Designing a minibinder against a Streptomyces Knr4/Smi1-like protein

The starting design is a helical minibinder of 92 residues, set against a Knr4/Smi1-like domain-containing protein from Streptomyces.

Target sequence: MPPHANAGESVDWAAAERTWGTAFPHDYVTFMAEYGEGTISDFLYVLQPLPSPYWTDPDSGMRAETGTARELLTALPRPPGPAPAPDRVIAWGVTSGPDLLCWLTSDPDPDRWPVAVLGRHTPARVTVHDCGMTEFLRRLFLAAFDKCPLSGTRLWGETAPKFLHCREEQRIWDAGIDPWTTAPDPAPPRPGT

Starting binder: SFRELFDINPSKETLEEISELFVKFVKAKSVNNEDEAEFYLKELIDFLRENGINKLADVLTYMKKHLFDEDFYEVFYKFSKRLEMLLAKEIR

Predicted complex (target, then binder):
Amino acid sequence: MPPHANAGESVDWAAAERTWGTAFPHDYVTFMAEYGEGTISDFLYVLQPLPSPYWTDPDSGMRAETGTARELLTALPRPPGPAPAPDRVIAWGVTSGPDLLCWLTSDPDPDRWPVAVLGRHTPARVTVHDCGMTEFLRRLFLAAFDKCPLSGTRLWGETAPKFLHCREEQRIWDAGIDPWTTAPDPAPPRPGT
Amino acid sequence: SFRELFDINPSKETLEEISELFVKFVKAKSVNNEDEAEFYLKELIDFLRENGINKLADVLTYMKKHLFDEDFYEVFYKFSKRLEMLLAKEIR
Repeated sequence: MPPHANAGESVDWAAAERTWGTAFPHDYVTFMAEYGEGTISDFLYVLQPLPSPYWTDPDSGMRAETGTARELLTALPRPPGPAPAPDRVIAWGVTSGPDLLCWLTSDPDPDRWPVAVLGRHTPARVTVHDCGMTEFLRRLFLAAFDKCPLSGTRLWGETAPKFLHCREEQRIWDAGIDPWTTAPDPAPPRPGT
Repeated sequence: SFRELFDINPSKETLEEISELFVKFVKAKSVNNEDEAEFYLKELIDFLRENGINKLADVLTYMKKHLFDEDFYEVFYKFSKRLEMLLAKEIR
């Protein structure tokens, strides 16, 4: 999955670390530099750590979705065994399935944070995967888990994933083209269709 | 075009209110707060009709009718994402 020509995010990592009280995994820092805040194959949205200009919510991005993840964990019935503490998760991604993709942040070394998947509309569950963000994505594209870890299979074994930064996706929509199908912009959902 | 859903060229103040209500709806839906999700979607629909923005109000009325369907996200996720992106661009 190569980044497109104007991909990448210029992140103030000092400000991000002050905001979050932690450093971030090196694979995520590298991902932000090369790709930035954007969407993989119209399915998986990767969050930036600071307020995003591409959405109307001033707390948008990682802060908003981390708040959602923590609220869902507080409200859900406890799964068998140790459950992640709500204050020990940070969301890095959201799917259209919709799942939340998080790090468990208990280890003081961010490069050791495992990935947790929190289902929003499946039976309330959390699954934990002993890998970082980019290794999680790699295993997803290679179908290298025992089963698809996400409620939607769009990226499971995907051989041609496509990334669009939010600004590039917006530019293509503004041109009247669906950036994911290359067809003309589809009609909105309507009654009686 | 997607922009035609607004019928007219709304003021920035009108767009900001649409955005505020839609963000409240999205946040309520994302945490499974069904009562708040329905409340803010209804508030947004009413606001749109009061301001003569009937095409968008019609789409959101259809969305509200299906708000608790099992396939809600499959049908409406792309529309919701595009609406948020358009509002952010137009308010900027």

All structures and binding effects here are computational predictions, not experimental measurements.

The binder's helix 4 lies across target Trp55 and Trp173 and offers basic side chains to nearby carboxylates. Helix 1 meets target Thr56, Asp57, Thr68 and Glu71, while helix 3 and the N-terminal loop hold the target's proline-rich tail. Each variant is made from the best design so far, called the template. Mutated residues always belong to the binder.

1. Ser19→Pro/Phe76→Tyr/Lys78→Glu alters a hydrogen bond to target Thr56, a contact with target Pro189, and salt bridges to target Asp42 and Asp178. What follows for predicted binding is severe impairment. No reliable pose emerges. Glu78 probably repels the carboxylates, and proline may distort helix 1.

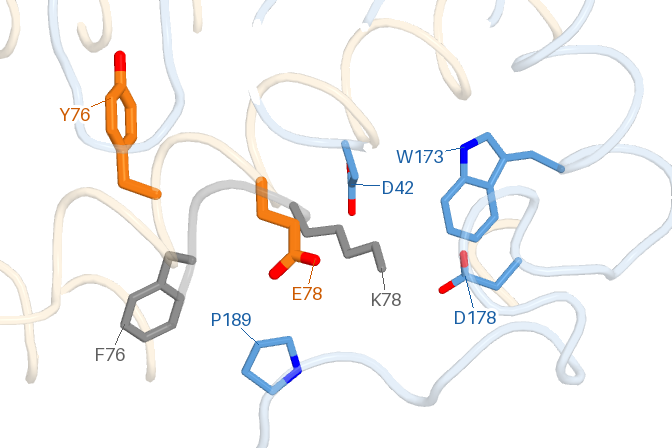
Lys78→Glu and Phe76→Tyr are overlaid on the template pose near target Asp42, Trp173, Asp178 and Pro189, with old side chains gray, new ones orange and target residues blue. Each close-up shows one of several predicted models, with close polar atoms joined by dashes; the text goes by what most predictions agree on, which may be fewer bonds.

2. Glu84→Tyr/Leu87→Lys/Lys89→Arg modifies helix 4 where it rests on target Trp55, grazes target Thr56 and pairs with target Asp174. Predicted affinity falls steeply. The binder cannot be placed with confidence, so contacts offer no explanation.

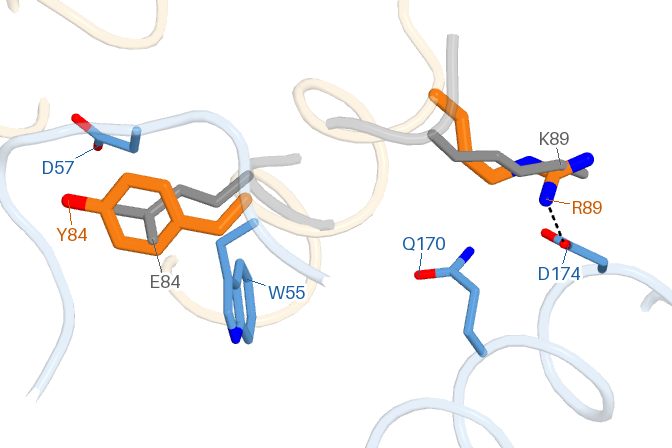
Glu84→Tyr and Lys89→Arg are shown with target Trp55, Asp57, Gln170 and Asp174.

3. Leu5→Ile/Tyr62→Ala/Lys78→Tyr replaces two residues lying on the target's tail, from Pro188 to Pro191, and the lysine bridging target Asp42 and Asp178. As a result, computed affinity decreases sharply. The pose becomes uncertain, plausibly because both a ring against the prolines and a complementary charge are gone.

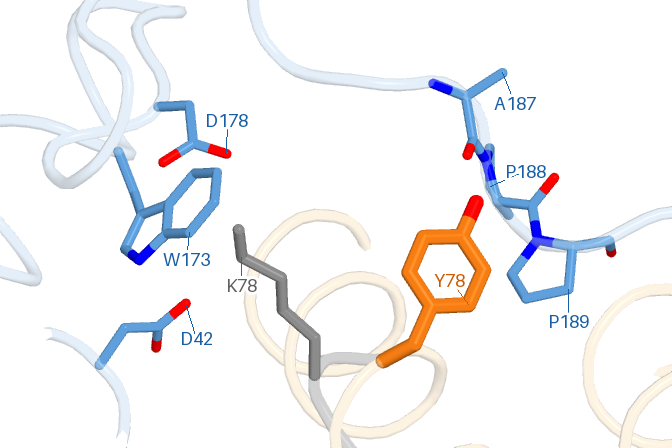
Lys78→Tyr is overlaid on the template pose near target Asp42, Trp173 and Asp178.

4. Asn32→Gln/Met85→Val/Arg92→Leu changes two loop residues bonded to the target backbone at Arg120 and Pro53, and a methionine against target Trp55, Glu169 and Gln170. Modelled binding is much lower, with no dependable pose. Short, branched valine may lack methionine's reach and suit helix 4 poorly, though its effect is not isolated.

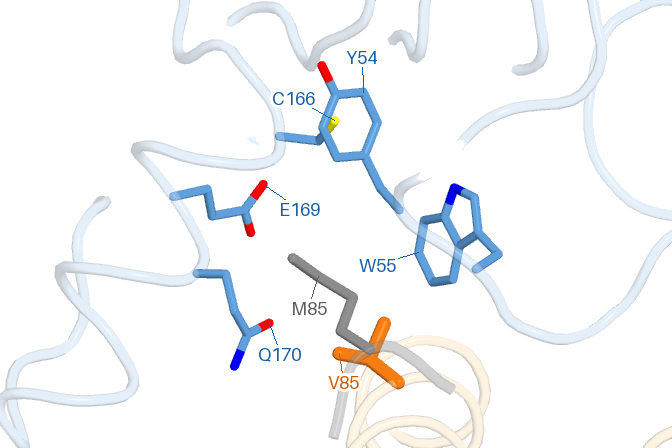
Met85→Val is shown with target Trp55, Cys166, Glu169 and Gln170.

5. Ser30→Tyr/Val31→Ala/Arg92→Tyr replaces a helix 1 serine grazing target Arg120, a valine seated on target Thr68 and Glu71, and the arginine bonded to target Pro53. Prediction places it far below the template. The Tyr30 backbone bonds to target Arg120, but binder Asn32 loses its bond there, Ala31 makes only slight contact, and Tyr92 has no stable partner. The losses apparently outweigh the gain.

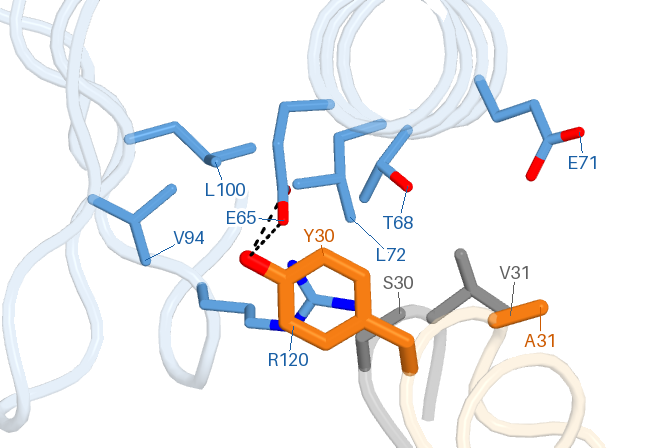
Ser30→Tyr and Val31→Ala are shown with target Thr68, Glu71, Leu72 and Arg120.

6. Leu5→Gln/Val23→Leu/Glu84→Ile changes residues resting on target Pro188, Asp57 and Trp55, respectively. The predicted consequence is impaired binding. Ile84 keeps its contact, whereas Gln5 and Leu23 only skim the surface, suggesting that polarity at 5 or altered shape at 23 loosens the fit.

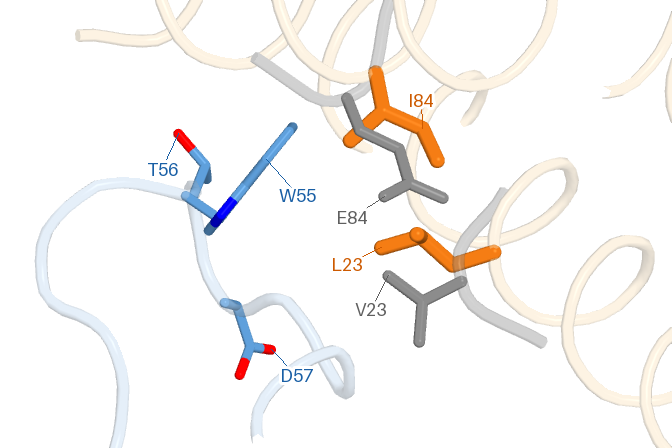
Glu84→Ile and Val23→Leu are shown with target Trp55, Thr56 and Asp57.

7. Ser19→Ala/Ser30→Gly/Arg92→Ser shortens the side chains bonded to target Thr56 and Pro53, and removes one grazing target Thr68, Leu72 and Arg120. Predicted affinity holds about steady, and the template stays. Ala19 still lies against target Thr56, while Ser92 finds no lasting partner. Neither hydrogen bond appears essential.

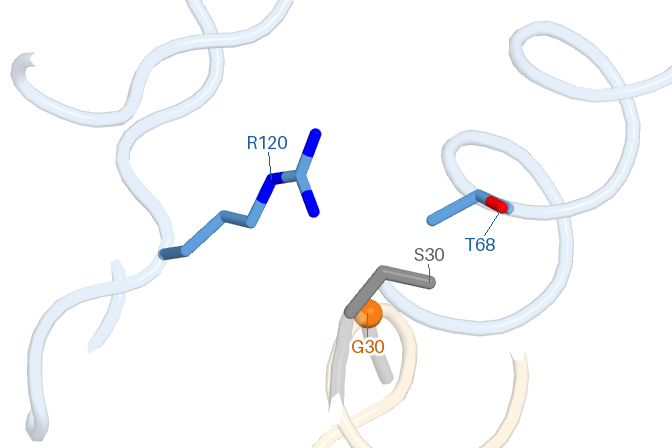
Ser30→Gly is shown with target Thr68 and Arg120.

8. Val31→Ala/Arg92→Gln alters the packing against target Thr68 and Glu71 and the bond to target Pro53. Computed affinity decreases. Ala31 scarcely reaches the target helix, and Gln92 is disengaged. Since variant 7 tolerates losing Arg92, the missing valine methyl groups are the likelier cause.

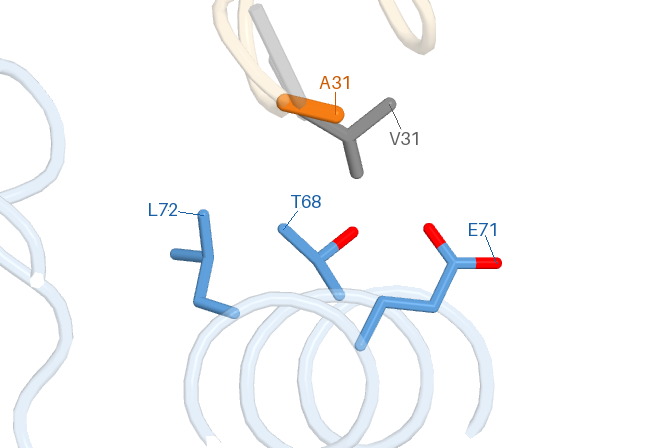
Val31→Ala is shown with target Thr68, Glu71 and Leu72.

9. Ser30→Gly/Lys81→Arg changes the lightly engaged serine and a helix 4 lysine that meets target Thr39, Trp55 and Glu169. Modelled binding is higher, and both mutations enter the template. Arg81 keeps the salt bridge to target Glu169 and lies against target Tyr45 as well as Trp55. Its flat guanidinium probably suits this aromatic, acidic site, although Gly30, with unchanged contacts, may contribute.

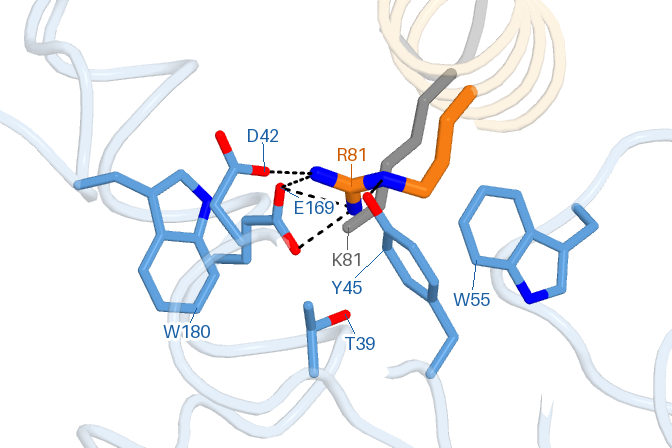
Lys81→Arg is shown with target Thr39, Tyr45, Trp55 and Glu169.

10. Lys29→Phe/Lys55→Asn/Phe72→Glu changes residues in helices 1, 3 and 4 that have no persistent target contact. Prediction puts the variant far below the template. No reliable pose is found; a charge in place of Phe72 may disturb the binder's own packing.

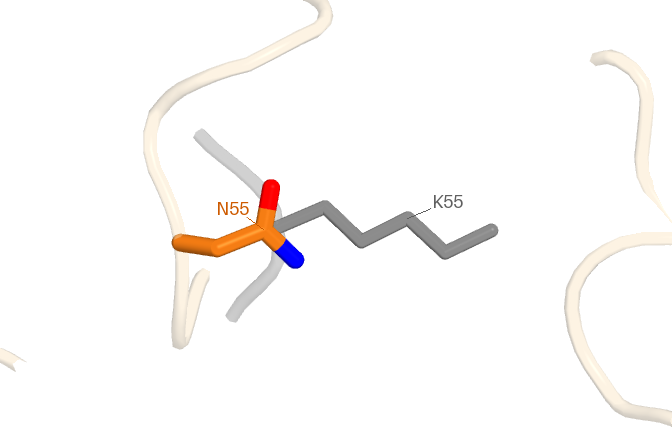
Lys55→Asn is overlaid on the template pose, with no target residue near enough to draw.

11. Lys29→Phe/Lys55→Asn/Val59→Thr changes the same two lysines and a helix 3 valine grazing target Pro189. What follows for predicted binding is enhancement, and all three are carried forward. Phe29 lies against target His121, which also gains a hydrogen bond from binder Asn32. The backbone of binder Phe2 bonds to target Asp185 and Pro186, while Asn55 and Thr59 add no contacts. The new ring contact plausibly helps, and the comparison points to Glu72 as the liability in variant 10.

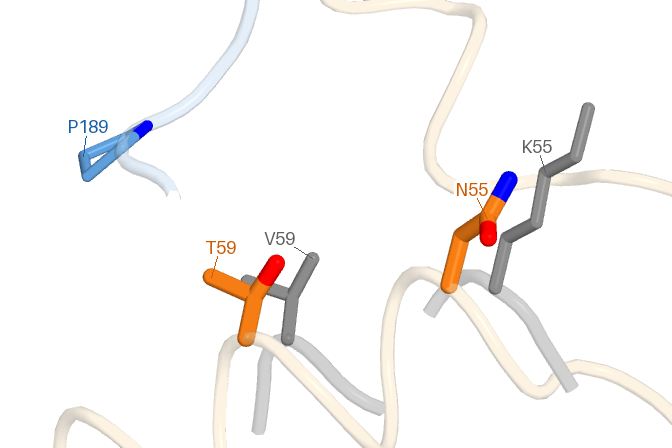
Val59→Thr and Lys55→Asn are shown with target Pro189.

12. Phe2→Ile/Glu84→Gln modifies the loop residue holding target Asp185, Pro186 and Pro188, and the glutamate on target Trp55. Expected affinity holds roughly steady, so the template stays. Ile2 makes only glancing contact, but binder Ser1 takes up a backbone bond to target Pro186, perhaps compensating. Gln84 preserves its packing.

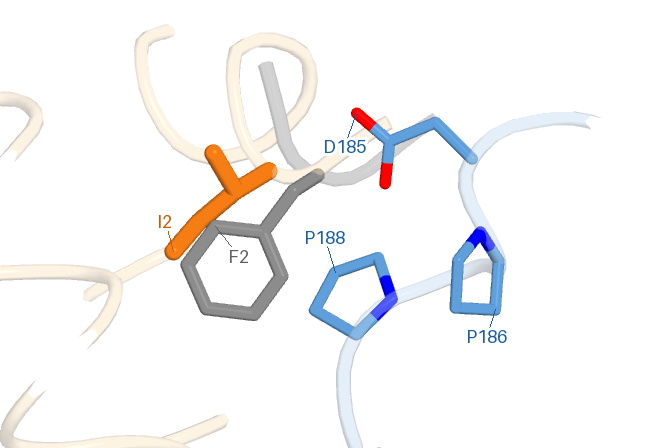
Phe2→Ile is shown with target Asp185, Pro186 and Pro188.

13. Phe2→Tyr/Glu4→Gln/Asp58→Glu alters that same phenylalanine and two acidic residues brushing the target's tail. Computed affinity is little changed, and none is kept. Tyr2 rests on target Pro188 without the backbone bonds, and Gln4 and Glu58 lose contact. A salt bridge from binder Lys27 to target Asp57 may offset this.

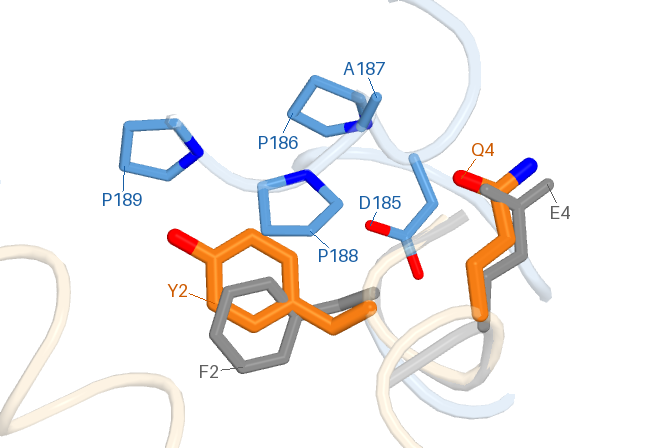
Phe2→Tyr and Glu4→Gln are shown with target Asp185 through Pro189.

14. Phe29→Tyr/Arg82→Leu changes the ring on target His121 and a helix 4 arginine that lies on target Trp173 and pairs with target Asp185. Modelled binding is lower. Both replacements retain their packing, so the lost salt bridge is the likelier cause, though the added hydroxyl is not tested alone.

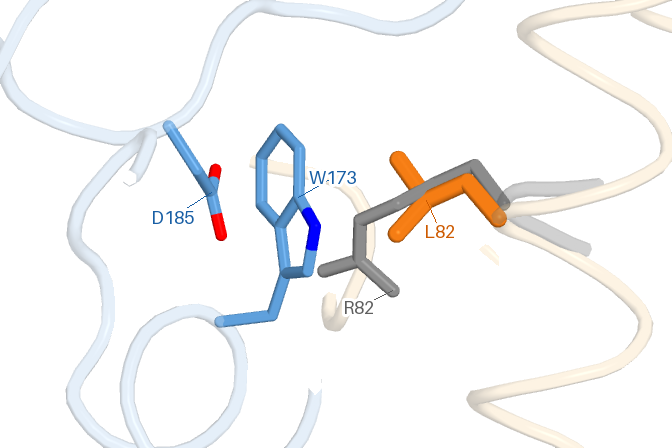
Arg82→Leu is shown with target Trp173 and Asp185.

15. Ser19→Ala/Met63→Phe/Val75→Glu replaces the serine bonded to target Thr56, a helix 3 methionine on target Pro189, and a helix 4 valine grazing that proline. Prediction places it above the template, and all three are adopted. Ala19 rests on target Thr56, and Glu75 remains peripheral. Binder Thr59 and Tyr62 join Phe63 around target Pro189, and binder Glu74 gains a backbone bond to target Ser96, although binder Phe2 and Phe79 lose some tail contacts. Closer seating of helix 3 may explain the gain, which cannot be assigned to one mutation.

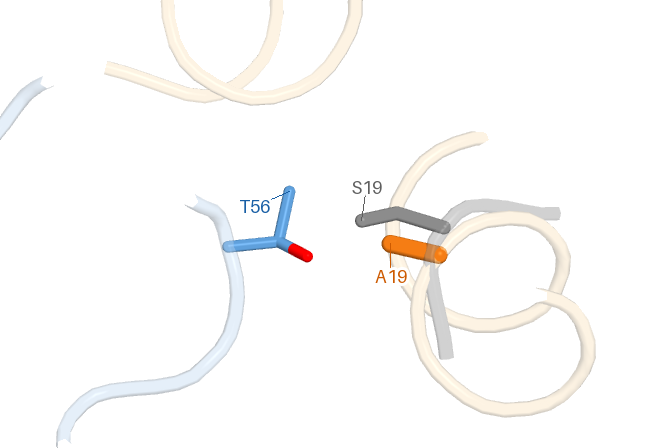
Ser19→Ala is shown with target Thr56.

16. Tyr62→Arg/Glu74→Met/Arg92→Phe changes the ring along target Pro189 to Pro191, the glutamate on target Phe43 and Ser96, and the arginine bonded to target Pro53. The predicted consequence is severely impaired binding, with no trustworthy pose. As in variant 3, losing Tyr62 may release the tail, but the accompanying mutations could share the blame.

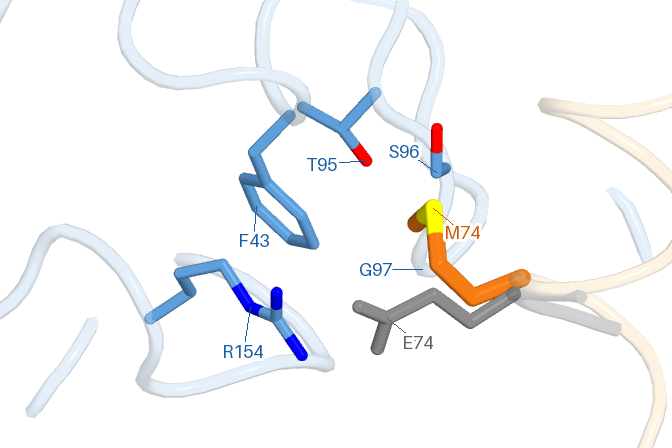
Glu74→Met is overlaid on the template pose near target Phe43, Ser96 and Arg154.

The best design is variant 15, which is predicted to bind far better than the start. It carries Ser19→Ala/Lys29→Phe/Ser30→Gly/Lys55→Asn/Val59→Thr/Met63→Phe/Val75→Glu/Lys81→Arg.

Final binder: SFRELFDINPSKETLEEIAELFVKFVKAFGVNNEDEAEFYLKELIDFLRENGINNLADTLTYFKKHLFDEDFYEEFYKFSRRLEMLLAKEIR

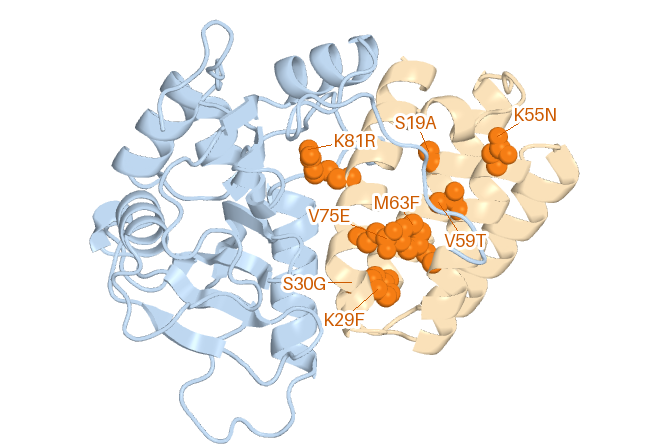
The final complex is shown with the target pale blue, the binder pale orange, and side chains that differ from the start as orange spheres.

The predictions favor a binder whose helix 4 presents positive charges to the target's carboxylates: Lys78 to target Asp42, Arg82 to target Asp185, Lys89 to target Asp174, and Arg81 to target Glu169 and the adjoining aromatic rings. They also favor aromatic side chains at binder positions 62 and 63 against the proline-rich tail and at 29 against target His121, with aliphatic packing from binder Leu5, Val23 and Val31. Binder positions 2, 84 and 92 appear to allow some substitution, and small residues suit 19 and 30.

Because the mutations come in groups, the cautions are inferences. The predictions disfavor removing the binder's positive charge at 78 or 82, losing the ring at 62, shortening Val31 or Met85, putting proline in helix 1, and placing a charge at 72, where phenylalanine may support the fold without steadily touching the target.